The target was a type II toxin-antitoxin system death-on-curing family toxin from Thermaceae.

Target sequence: MLKLPLSLVLAIHEDLLRRYGGSPGILDLGRLEAALERPWTGFAGQESFPTPWEKAAAYLVGIAKGHPFADGNKRTAFAVADIHLRLYGFRLTLSDEEAFTLVLEVAQCRQEVGGVAEAFRQHLDPPP

Starting nanobody, numbered sequentially: QLQLVESGGGLVQPGGSLRLSCEASGFTISDYNTLWYRQAPGKQRELVAFILSTGYTGYADSVKGRFTISRDNAKNTVYLQMNSLRPEDTAIYYCAKDDGEYGYTDLYWGKGTPVTVSS

Predicted starting complex, target first:
Amino acid sequence: MLKLPLSLVLAIHEDLLRRYGGSPGILDLGRLEAALERPWTGFAGQESFPTPWEKAAAYLVGIAKGHPFADGNKRTAFAVADIHLRLYGFRLTLSDEEAFTLVLEVAQCRQEVGGVAEAFRQHLDPPP
Amino acid sequence: QLQLVESGGGLVQPGGSLRLSCEASGFTISDYNTLWYRQAPGKQRELVAFILSTGYTGYADSVKGRFTISRDNAKNTVYLQMNSLRPEDTAIYYCAKDDGEYGYTDLYWGKGTPVTVSS
Repeated sequence: MLKLPLSLVLAIHEDLLRRYGGSPGILDLGRLEAALERPWTGFAGQESFPTPWEKAAAYLVGIAKGHPFADGNKRTAFAVADIHLRLYGFRLTLSDEEAFTLVLEVAQCRQEVGGVAEAFRQHLDPPP
Repeated sequence: QLQLVESGGGLVQPGGSLRLSCEASGFTISDYNTLWYRQAPGKQRELVAFILSTGYTGYADSVKGRFTISRDNAKNTVYLQMNSLRPEDTAIYYCAKDDGEYGYTDLYWGKGTPVTVSS
């Protein structure tokens, strides 16, 4: 698996602002870059997030909690996770309501990477 | 009513080229993300390439350097230029529209265009 480039994440953010509104701008580039690196971290030769759905969850949590943009953080967090999964052969089957609830729980610190990864794993087509 | 129509598929020898077209009607194609998927016999559909409304393009690793996605807004059409074709590229190729708010849970699919790469 390969890291998602910053340019793709910025393009996703721009697309979502155009379609759903909000103020443009990056409030904290360092937090954004950290969110994009997190899925690729490891310790003692082991990846912290080895599967596509665990990496997708790490992307989502990093962006939703890190709040690197002026607006559109929740939508961007979910869309980045979604495109990562699509690039590795999976499609999420979550409804918009389920997706919104999940990202809101993360933003409110009532959900974390492990819970998000499990929610993704349970809603993949094809099943892992 | 929304419609995506793929064309340009066919039979081609290994190493050959094809250009697929996805013509949209009922909406402006540049307002949405457009994706190409393919489905080989007995396999699941897989993402091949995408072009975001912003014009940003991306590719699956299996096709990088060989396939190019592009968009012609005046013709309301997205293209997939496929070069250096291999037998493993044999599939039905589908154009899809993506407009989910929090999840791209269902795509709007075209009918597909078959591509066969064989001697």

All structures and outcomes here are computed predictions that have not been verified by measurement.

## Trial 1: G100Q + E101D

In the binder's CDR3, G100 grazed target R19 and Y20, while E101 lay against Y20 and salt-bridged target R75. The variant's predicted engagement faded sharply, and no reliable pose emerged. Glutamine may have crowded the loop, or aspartate may have been too short to reach the arginine.

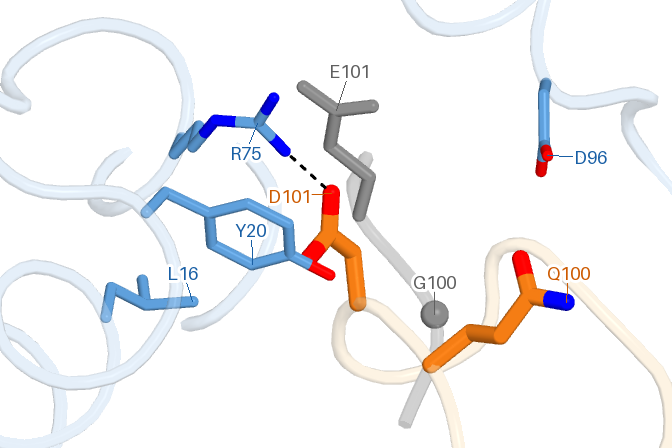
G100Q + E101D near target Y20 and R75, with old side chains gray, new ones orange and target residues blue. Here and below, any dashes link polar atoms that lie close in one sampled model; the text goes by what most predictions agree on, which may be fewer bonds.

## Trial 2: Y59E + G100N

Binder Y59 only brushed target L87, as G100 did target R19 and Y20. With these mutations, modelled association deteriorated severely, leaving no convincing pose. A second setback involving G100 suggested that the loop needed glycine's small size or flexibility, though neither trial isolated it.

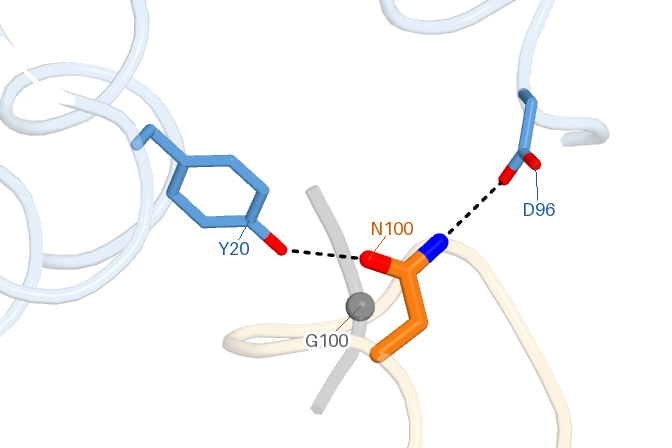
G100N beside target Y20 and D96.

## Trial 3: Y104F + T105H

Binder Y104 rested on target D82 and R86, and T105 skimmed target L92 and L94. The variant was predicted to bind more avidly and became the best design so far.

F104 reached target I12, A79 and I83, while H105 hydrogen-bonded to target D96. Dropping the hydroxyl plausibly suited the ring to that nonpolar patch, but either mutation could have helped.

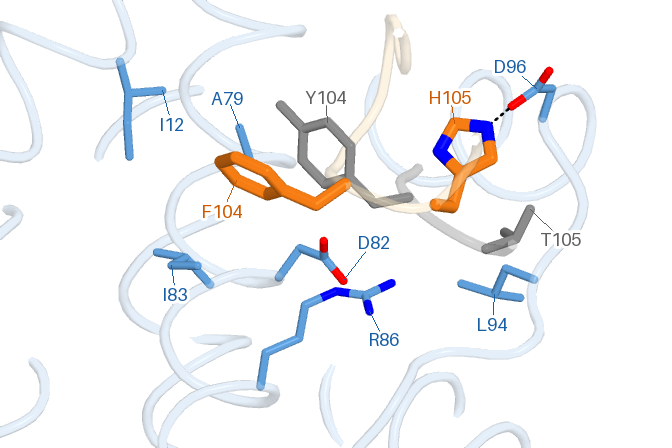
Y104F + T105H among target I12, A79, I83, R86 and D96.

## Trial 4: S53F + D99N

S53 in the binder's CDR2 hydrogen-bonded to target D15 and R18, and binder D99 salt-bridged target R19. Computationally, the variant bound less well than the best design so far. F53 lay against target E14, D15 and R18 without hydrogen bonds, and N99 lost the salt bridge, probably leaving this charged helix short of polar partners.

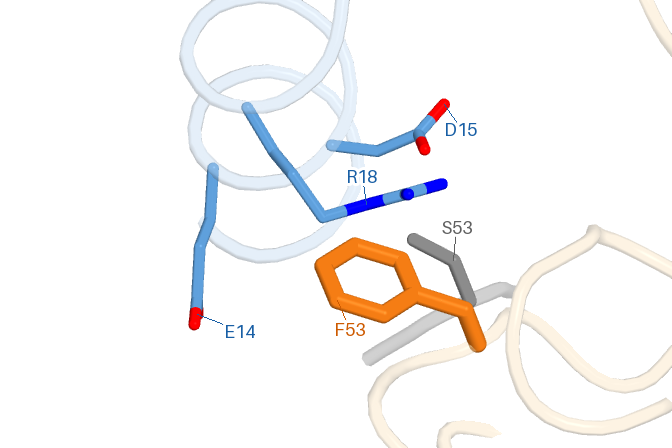
S53F beside target E14, D15 and R18.

## Trial 5: L52S + Y59M

Binder L52 sat against target A11 and I12, while Y59 grazed target L87. Predicted engagement fell steeply, and the binder could not be placed reliably. Serine may have been too small and polar to cover that hydrophobic helix face.

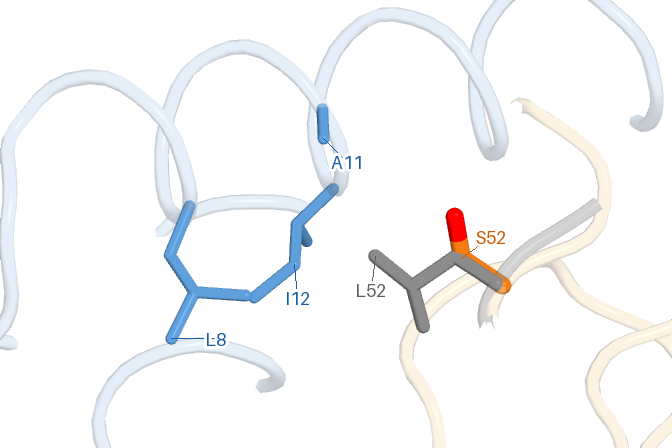
L52S laid onto the earlier pose, near target L8, A11 and I12.

## Trial 6: S53T + Y102F

Binder S53 bonded to target D15 and R18, and Y102 contacted target R75, F78, A99 and F100. Modelled association improved, and both mutations were kept.

T53 retained the hydrogen bonds, adding packing against target D15 and a backbone bond to R18. F102 kept its neighbors and added target D96. Threonine's extra methyl or the less polar ring may have improved the fit.

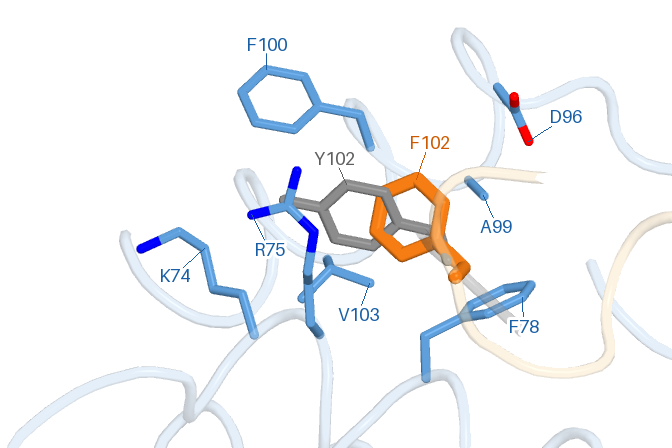
Y102F among target R75, F78, D96, A99 and F100.

## Trial 7: G100M + H105S

The binder's G100 backbone now bonded to target Y20, while H105 touched target F78 and hydrogen-bonded to D82, R86 and L94. The variant was expected to bind far less avidly and had no dependable pose. Losing either glycine's compactness or histidine's packing could explain that.

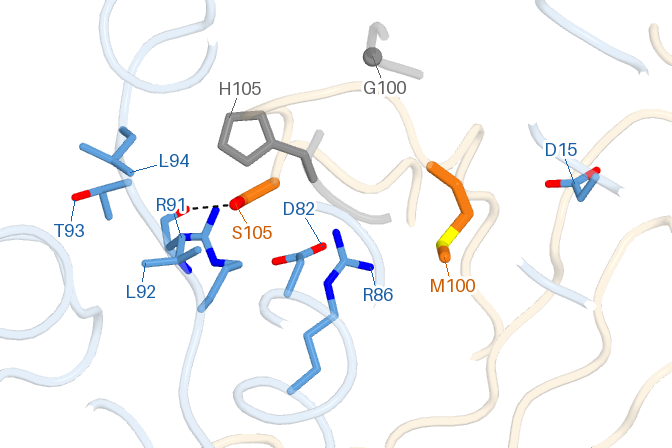
G100M + H105S with target D15, D82, R86 and L94.

## Trial 8: T53Q + F102Y

Binder T53 bonded to target D15 and R18, and F102 nestled among target R75, F78, D96, A99 and F100. Computed binding compared very unfavorably with the best design so far, and no credible pose emerged. Tyrosine had been tolerated at 102 earlier, making the longer glutamine the likelier culprit.

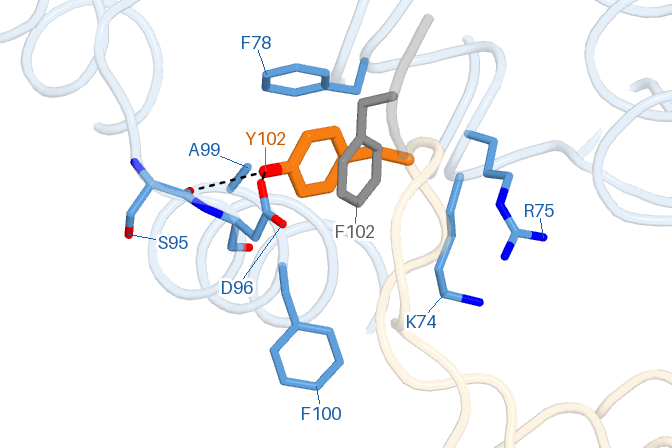
F102Y near target R75, F78 and F100.

## Trial 9: T53Q + Y56L

Binder T53 held target D15 and R18, while Y56 hydrogen-bonded to target S7 and covered L8 and A11. Predicted engagement dropped heavily, with no trustworthy pose. Glutamine was again suspect, although leucine also removed the ring and hydroxyl at 56.

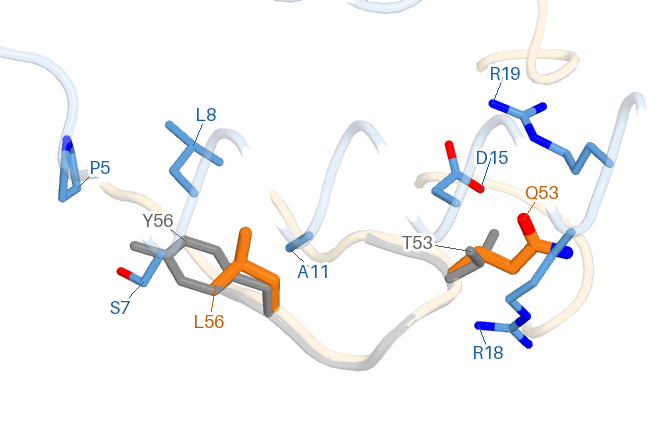
T53Q + Y56L laid onto the earlier pose, near target S7, L8, D15 and R18.

## Trial 10: T54F + Y59M

Binder T54 leaned on target E14 and D15, and Y59 lightly touched target L87. Association deteriorated badly in the model, leaving the placement uncertain. A bulky ring may have suited that acidic spot poorly, but Y59M, shared with trial 5, could also have contributed.

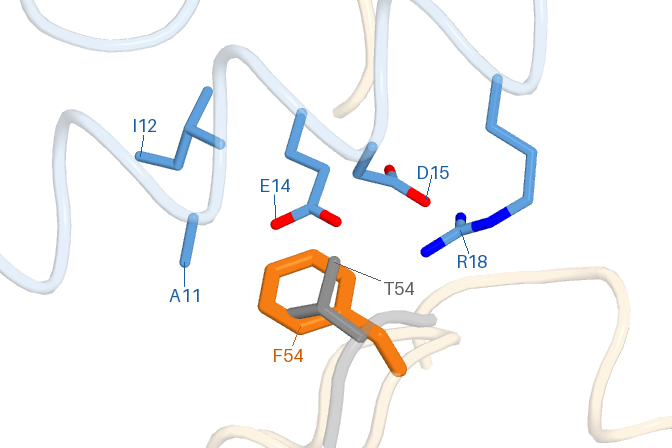
T54F beside target E14, D15 and R18.

## Trial 11: T53L + L107I

Binder T53 bonded to target D15 and R18, and L107 rested against target R86. The variant was predicted to bind less avidly. L53 touched target D15 and R19 without hydrogen bonds, and I107 made no lasting contact. As with S53F, the missing hydroxyl probably mattered.

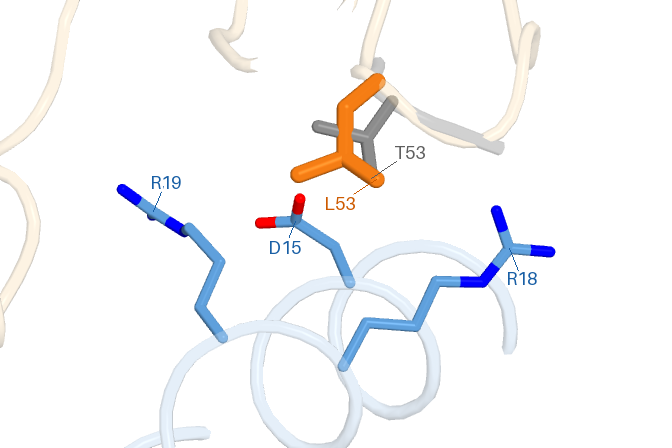
T53L beside target D15, R18 and R19.

## Trial 12: D98Q + F102K

Binder D98 salt-bridged target R19 but sat near the like-charged D15, while F102 lay against target R75, F78 and F100. Computationally, the variant bound far worse than the best design so far.

Q98 merely grazed target R19, and K102 only brushed target D96. Losing the salt bridge and aromatic packing probably outweighed any relief from repulsion.

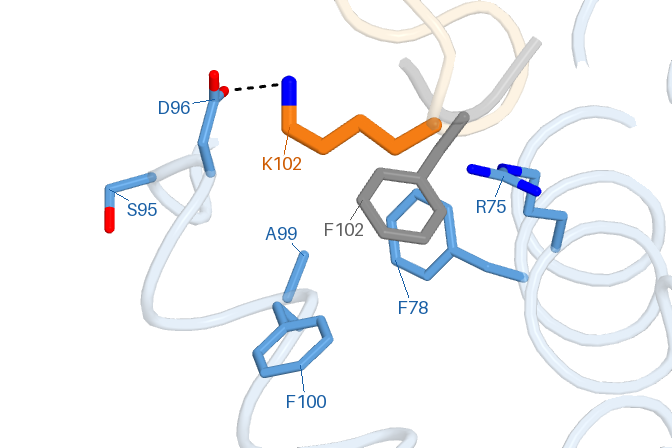
F102K among target R75, F78, D96 and F100.

## Trial 13: D106E + L107N

Binder D106 scarcely reached target R86, whereas L107 pressed against it. Predicted engagement intensified, and both mutations were carried forward.

E106 formed a salt bridge with target R86, N107 had no persistent contact, and the binder's framework residue D61 picked up target L2 and Y88. Glutamate's extra methylene plausibly supplied the needed reach, though it was not tested alone.

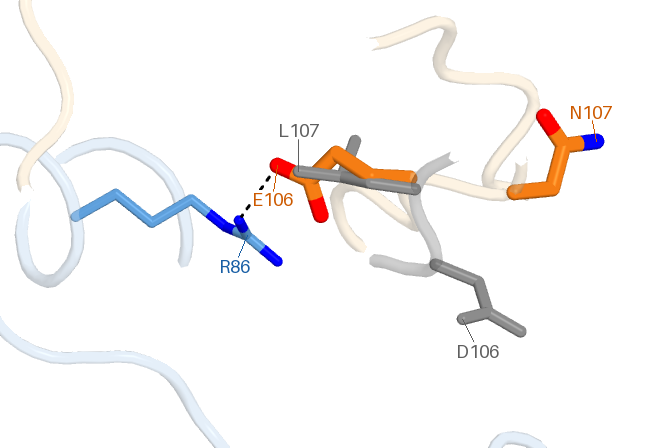
D106E + L107N near target R86, with the old binder laid onto the new pose.

## Trial 14: D99P + F104W

The binder's D99 backbone bonded to target R19 and Y20, and F104 engaged target D82, I83 and R86. Modelled association deteriorated greatly. W104 kept those contacts, but P99 lost both bonds. Proline, being rigid and lacking an amide hydrogen, may have distorted CDR3, though tryptophan's bulk could also have hurt.

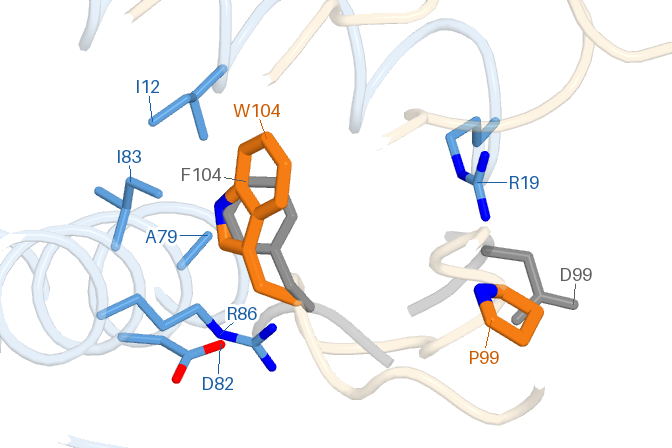
D99P + F104W with target R19, D82, I83 and R86.

## Trial 15: Y56I + D99Q

Binder Y56 covered target S7, L8 and A11, hydrogen-bonding to the first two, and D99 made backbone bonds to target R19 and Y20. The variant was expected to bind much less avidly. I56 kept only the packing against L8 and A11, and Q99 just skimmed R19. Lost hydrogen bonds at both sites were a likely cause.

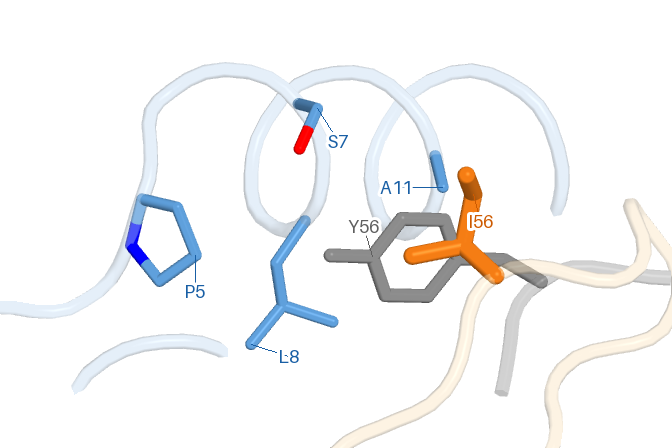
Y56I beside target S7, L8 and A11.

## What this target wants

The best design overall came from trial 13 and carried S53T + Y102F + Y104F + T105H + D106E + L107N. It was predicted to bind far better than the start, with a confidently modelled interface.

Final sequence: QLQLVESGGGLVQPGGSLRLSCEASGFTISDYNTLWYRQAPGKQRELVAFILTTGYTGYADSVKGRFTISRDNAKNTVYLQMNSLRPEDTAIYYCAKDDGEFGFHENYWGKGTPVTVSS

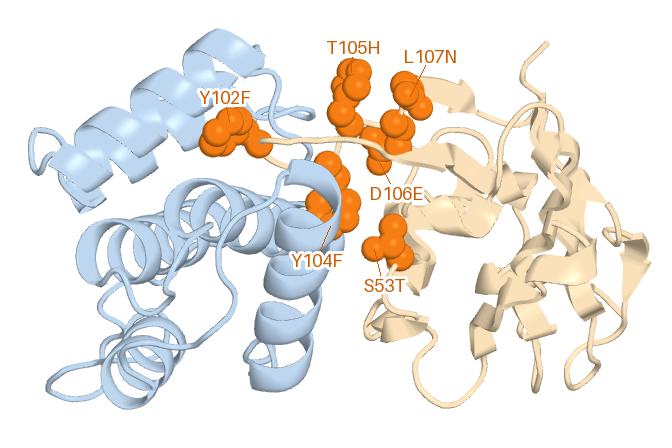
The final complex, with the target pale blue, the binder pale orange and side chains differing from the start as orange spheres.

In CDR2, the predictions favored hydrophobic F50 and L52 over target L8, A11 and I12, tyrosine at 56 beside target S7, and small polar residues at 53 and 54 against target D15. In CDR3, they favored phenylalanine at 102 against target F78 and F100, and at 104 against target I83. Glutamates at 101 and 106 paired with target R75 and R86, while the D99 and G100 backbone held target R19 and Y20.

Since mutations came in pairs, these individual preferences remain inferences. The predictions argued against replacing G100 or D99, putting large side chains at 53 or 54, making 52 small and polar, or removing the rings at 56 and 102.